Reading the interface between a minibinder and a plasmid transfer protein

A tryptophan in a loop near the target's N terminus offers the broadest ring surface in this binding site. The target is a plasmid transfer protein from Enterobacteriaceae, and the site also takes in strands bearing a valine, a phenylalanine and several charged side chains. The binder is a 64-residue miniprotein.

Target sequence: MKTQVTNNQGQWPRVKVFSSSAAMEFLINHVDAEGEGNKEKSFISLVVANADGAGGYHWDTAEAIRLKLSHTEVMSLTSVFLRIKTEHNIEKRKTAHHSSPAYKNIRISPNPRESGLLLNAGIVFTEKTPVTKNISYRLPVNEMDCVRVGLFLLGYLTEVTPMVSSDAIITALRLSESRSPKLRPQFTS

Starting binder sequence: MELIRVEQSVDGDYIYYFLFNERGRLIKALRVDAKTGEAEEIKGLKFEDMDNYDFSGSFIIKVR

All structures and shifts in binding described here are computed by a model, and none is measured. Each step makes one change to the parent, the best design so far, and a change is carried forward only where stated.

Step 1. Binder Arg5 lies in the first strand. What does R5Y do?

Prediction: R5Y scores far below the parent. Arginine rests against target Trp12 and hydrogen bonds to target Asn29, whereas the tyrosine variant cannot be placed reliably on the target. A rigid ring may be unable to copy a flexible stem with a charged tip.

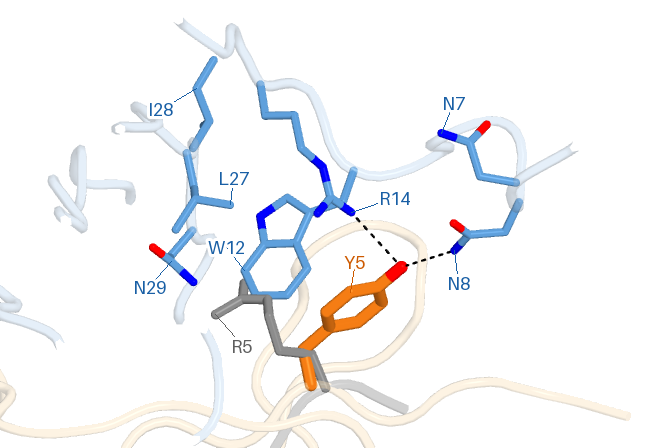
R5Y near target Trp12, Leu27 and Asn29, with the old side chain gray, the new one orange and target residues blue. Here and below, any dashes link polar atoms that lie close in one sampled model; the discussion ignores those that don't recur across predictions.

Step 2. How does F59I, in the binder's fifth strand, fare?

Prediction: F59I is expected to hurt. Phenylalanine lies against target Gln4, while isoleucine meets target Val5 instead. Binder Ile60 loses its packing and backbone hydrogen bond with Val5, and binder Lys62 loses its backbone bond to target Thr3. The ring may help keep this strand aligned with the target's N-terminal segment.

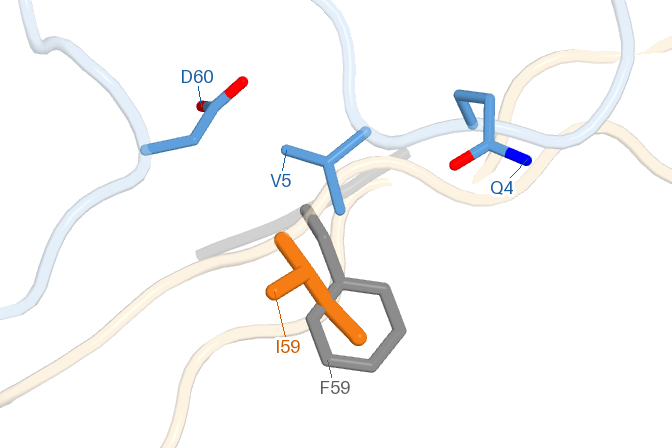
F59I with target Gln4, Val5 and Asp60.

Step 3. What happens when S58D puts an acid in the same strand?

Prediction: The effect of S58D is strongly negative. Serine only grazes target Asn7, Asp60 and Arg66, yet aspartate leaves the binding geometry uncertain. Its extra bulk, or repulsion from Asp60, could outweigh any attraction to Arg66.

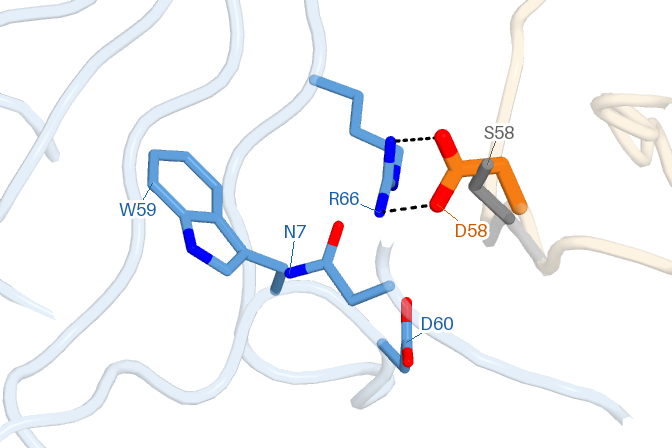
S58D among target Asn7, Trp59, Asp60 and Arg66.

Step 4. F47V shrinks a hydrophobic side chain in the binder's helix. Does size matter here?

Prediction: F47V scores about level with the parent, and Phe47 is retained. Valine still meets target Lys41, Ser42 and Phe43 but no longer reaches target Val31, and binder Lys46 loses contact with target Glu34. The remaining packing appears sufficient.

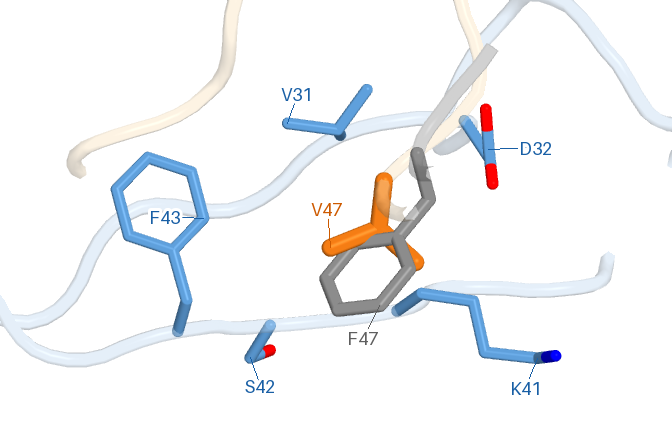
F47V beside target Val31, Lys41, Ser42 and Phe43.

Step 5. What follows from L26Y, in a binder loop?

Prediction: L26Y is expected to hurt badly. Leucine sits against target Val31 while its backbone hydrogen bonds to that of target His30. With tyrosine, no dependable complex emerges. Perhaps the larger side chain cannot fit while the backbones stay paired.

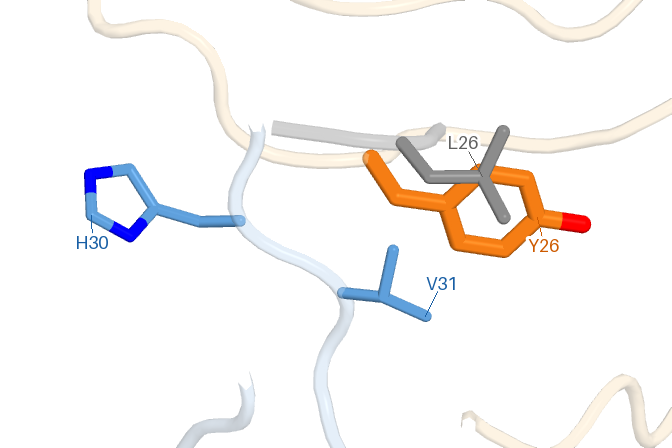
L26Y with target His30 and Val31.

Step 6. R5F places a purely nonpolar ring in the binder's first strand. How does it compare with the parent?

Prediction: R5F scores far below it. Arginine's contacts with target Trp12 and Asn29 give way to an uncertain placement of the binder. Phenylalanine could in principle stack on tryptophan, but its side chain has no hydrogen bond to offer Asn29.

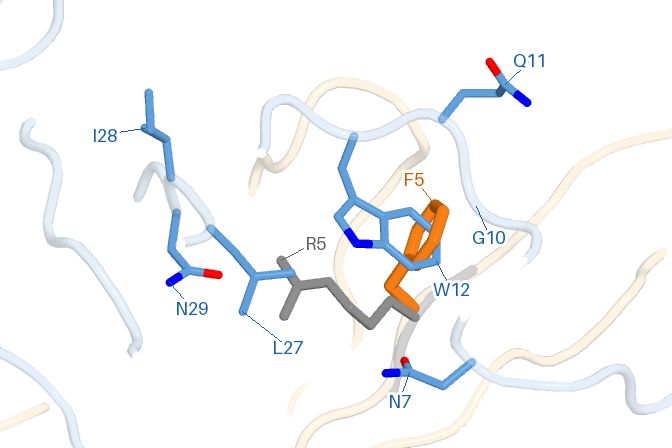
R5F laid onto the parent's pose, with target Trp12, Leu27 and Asn29.

Step 7. What about a small polar amide at that position, R5N?

Prediction: R5N has a large negative predicted effect. The model settles on no trustworthy arrangement. Asparagine can form hydrogen bonds, but it is uncharged and may be too short to span target Trp12 and Asn29 as arginine does.

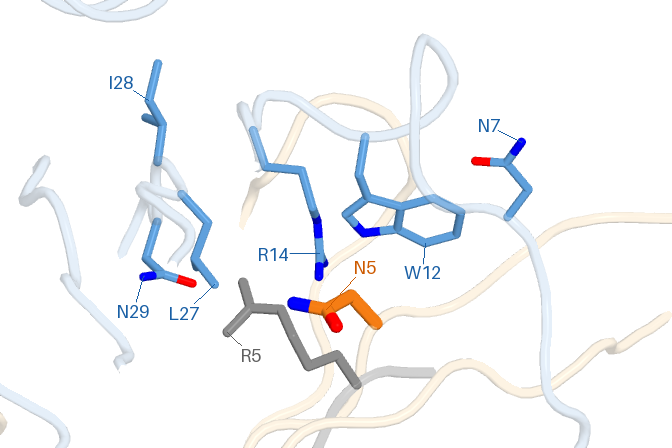
R5N near target Trp12, Leu27 and Asn29.

Step 8. Histidine combines a ring with polar nitrogens. How does R5H do?

Prediction: R5H is expected to hurt severely. Its binding mode is unresolved, so no replacement for the contacts with target Trp12 and Asn29 can be identified. Taken together, the substitutions here suggest a need for arginine's reach and charged tip, though they do not separate the two.

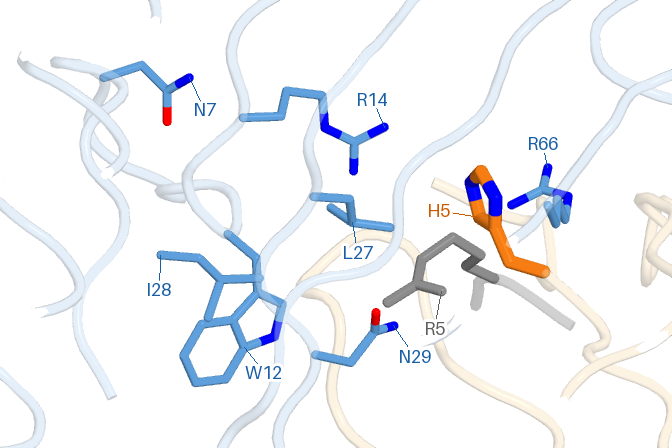
R5H with target Trp12, Asn29 and Arg66.

Step 9. E7W exchanges an acid for a large aromatic in the binder's first strand. What results?

Prediction: The E7W variant scores far below the parent. Glutamate forms a salt bridge with target Arg66, and with tryptophan the binder has no reliable position. Loss of the charge pair, added bulk or both may be responsible.

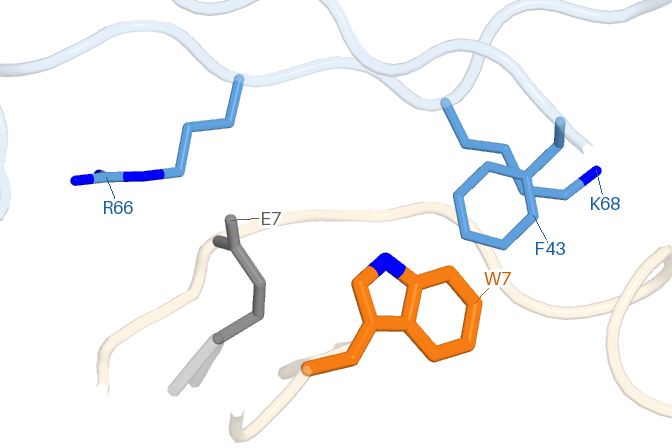
E7W beside target Phe43, Arg66 and Lys68.

Step 10. Binder Phe55 sits in the loop after the helix. What does enlarging its ring with F55W do?

Prediction: The effect of F55W is strongly negative. Tryptophan keeps the packing against target Phe43 and Arg66 but loses a backbone hydrogen bond to target Lys104. Although binder Asp51 gains packing with target Lys68, binder Phe47 leaves target Val31, and binder Ile60 and Lys62 lose their backbone bonds to target Val5 and Thr3. Accommodating the larger ring seems to shift distant parts of the interface.

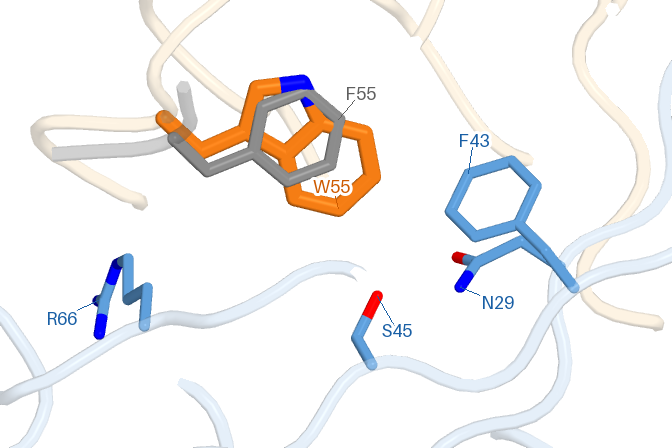
F55W among target Asn29, Phe43, Ser45 and Arg66.

Step 11. How does the binder respond to a compact, polar ring in a loop, L26H?

Prediction: L26H scores far below the parent. Leucine's packing with target Val31 and backbone bond to target His30 give way to a poorly defined complex. As with tyrosine, a flat ring bearing polar atoms is probably a poor match for valine's methyl groups.

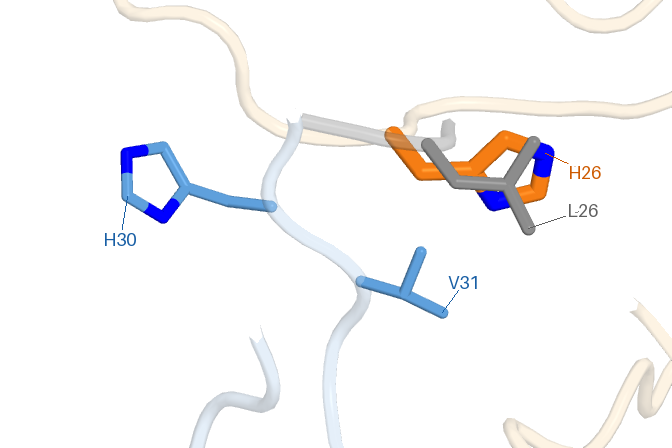
L26H next to target His30 and Val31.

Step 12. R23A trims a binder loop arginine to a methyl group. What is the effect?

Prediction: R23A scores above the parent and is carried forward. Both arginine and alanine only brush target Pro13 and His30, so the contacts do not explain the gain. One possibility is that the loop settles more easily without a long, charged side chain that has no firm partner on the target.

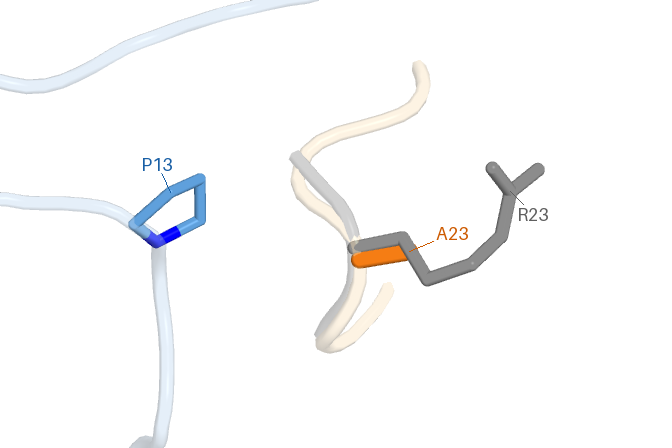
R23A near target Pro13.

Step 13. In the same loop, what does the charge reversal R25E do?

Prediction: R25E is expected to hurt greatly. In the new parent, binder Arg25 leans on target His30 and Glu40 and forms a salt bridge with the latter. Glutamate keeps only the His30 contact. Binder Lys46 also loses target Glu34, and binder Phe47 loses a backbone hydrogen bond with target Asp32. An acid is probably repelled by this acidic stretch of the target.

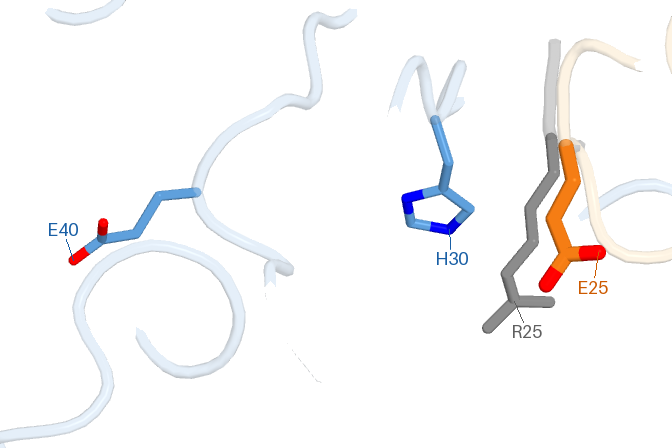
R25E with target His30 and Glu40.

Step 14. D54E lengthens an acid in the loop after the binder's helix by one methylene. Does that register?

Prediction: The effect of D54E is positive, and it joins R23A in the parent. Glutamate preserves the hydrogen bond to target Thr95 and the salt bridge with target Lys104, and adds packing against Thr95. Binder Lys46 gains contact with target Asp32 and Ala33, and binder Glu48 with Ala33. In exchange, target Arg66 loses its salt bridge with binder Glu7 and its packing with binder Phe55, while binder Arg25 comes off target His30. The extra reach may let the helix seat more closely while the acid keeps its partners.

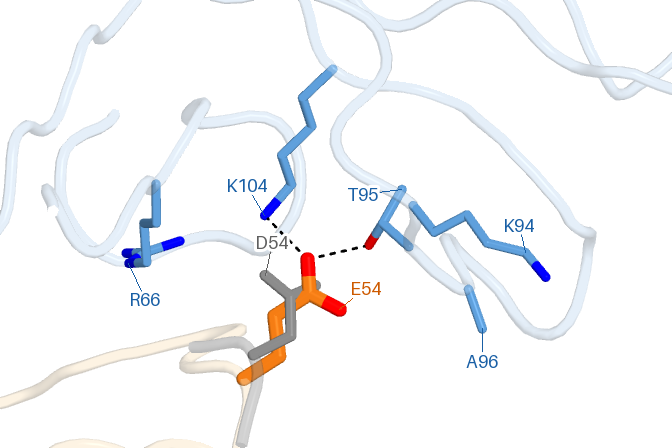
D54E beside target Lys94, Thr95, Ala96 and Lys104.

Step 15. What comes of giving a glycine in the binder's fifth strand a side chain, with G57D?

Prediction: G57D scores far below the parent. Glycine makes only glancing contact with target Asp60 and Arg66, and aspartate extends this to target Thr61 and Ala62 without a firm interaction. Binder Glu54 loses its hydrogen bond to target Thr95, while binder Glu48 and Ile60 lose their packing with target Ala33 and Asn7, respectively. As with S58D, crowding or repulsion near Asp60 is a plausible cause.

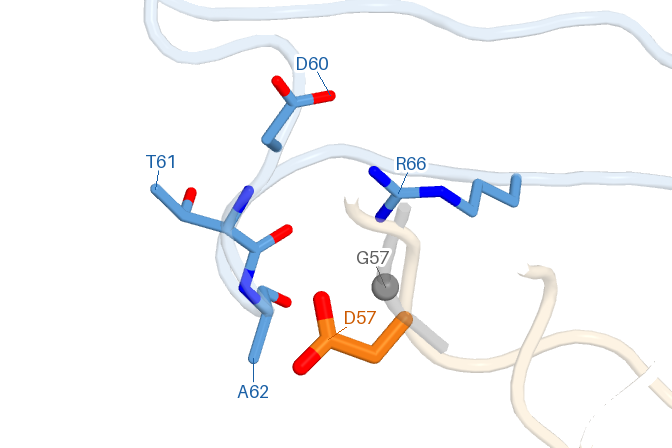
G57D among target Asp60, Thr61, Ala62 and Arg66.

Step 16. F20N replaces a ring with an amide in the binder's second strand. How does it fare?

Prediction: F20N has a large negative predicted effect. Phenylalanine lies against target Asn29, and the asparagine variant yields no convincing bound arrangement. Although Asn29 is polar, it may be better served by a broad surface to rest on. The ring could also support the binder's own fold.

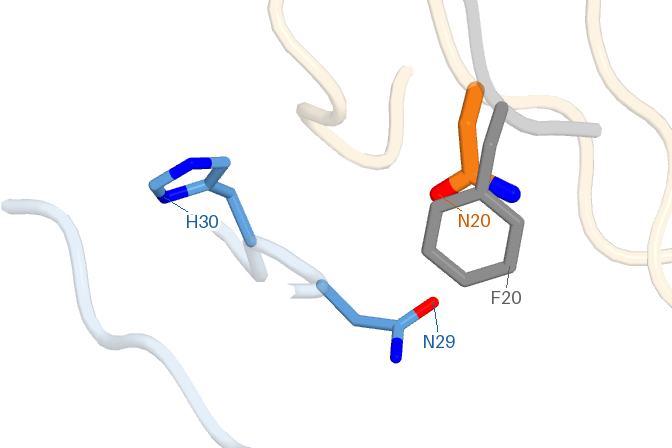
F20N with target Asn29 and His30.

Step 17. S56T adds a methyl group in the binder's fifth strand. What does it change?

Prediction: S56T is essentially neutral, and the parent keeps Ser56. Either residue hydrogen bonds to target Arg66 through its backbone, which may be why a modest side-chain difference matters little.

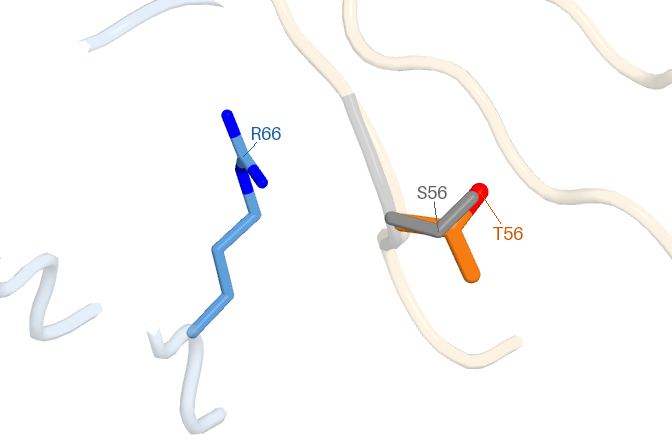
S56T beside target Arg66.

Step 18. What happens when F55Y adds a hydroxyl to binder Phe55?

Prediction: F55Y is expected to hurt considerably. The parent's ring rests on target Phe43, whereas tyrosine lies against target Arg66 instead. Binder Arg25 regains target His30, and binder Phe47 and Asp51 gain packing with target Lys68. However, binder Leu3 loses target Gln9, and binder Lys46 loses target Asp32 and Ala33. Tyrosine and tryptophan both add size and a polar group, and either property may be unwelcome here.

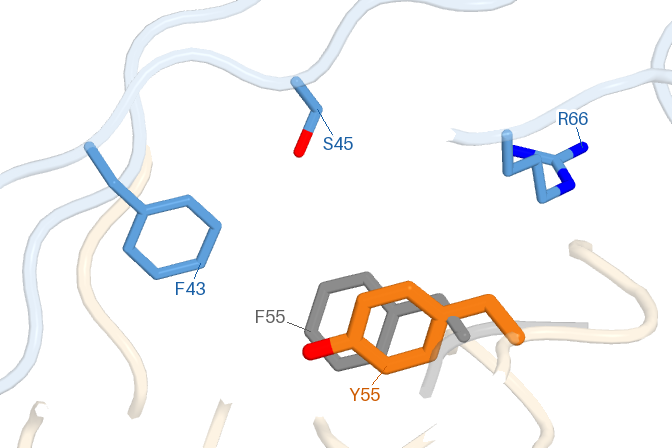
F55Y near target Phe43, Ser45 and Arg66.

The best design carries R23A and D54E. It scores far above the starting binder, and its interface is predicted with confidence.

Final binder sequence: MELIRVEQSVDGDYIYYFLFNEAGRLIKALRVDAKTGEAEEIKGLKFEDMDNYEFSGSFIIKVR

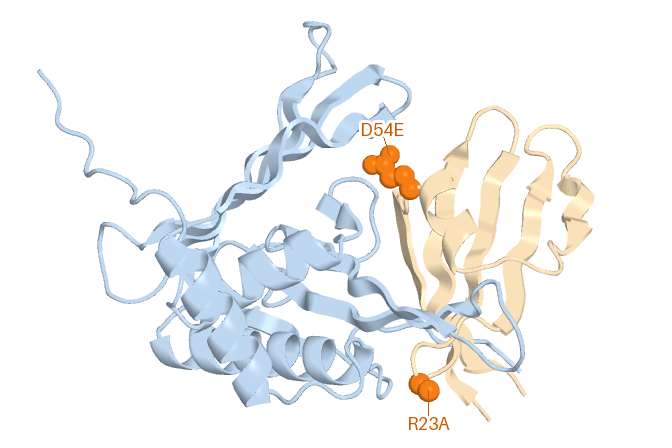
The final complex, with the target pale blue, the binder pale orange and the side chains changed by R23A and D54E as orange spheres.

The predictions favor a binder with a long, positive arginine at position 5, reaching target Trp12, Leu27 and Asn29, together with closely fitted nonpolar side chains: Phe20 on target Asn29, Leu26 on target Val31 and Phe55 on target Phe43. Phenylalanine is also preferred to isoleucine at binder position 59, beside the Ile60 that lies along the target's N-terminal segment. Backbone hydrogen bonds to target His30 and Asp32 complement this packing.

Among charged positions, the model favors binder Arg25 facing target Asp32 and Glu40, and the longer acid, Glu54, facing target Thr95 and Lys104. Binder Glu7 is preferred to tryptophan, although its salt bridge is absent from the final complex. Alanine suits binder position 23 better than arginine, while position 47 tolerates valine and position 56 threonine.

The predictions argue against rings or a short amide at binder position 5, polar rings at 26, a small amide at 20, and larger, more polar aromatics at 55. They also disfavor acids at 25, 57 and 58, where the target already has acids of its own nearby.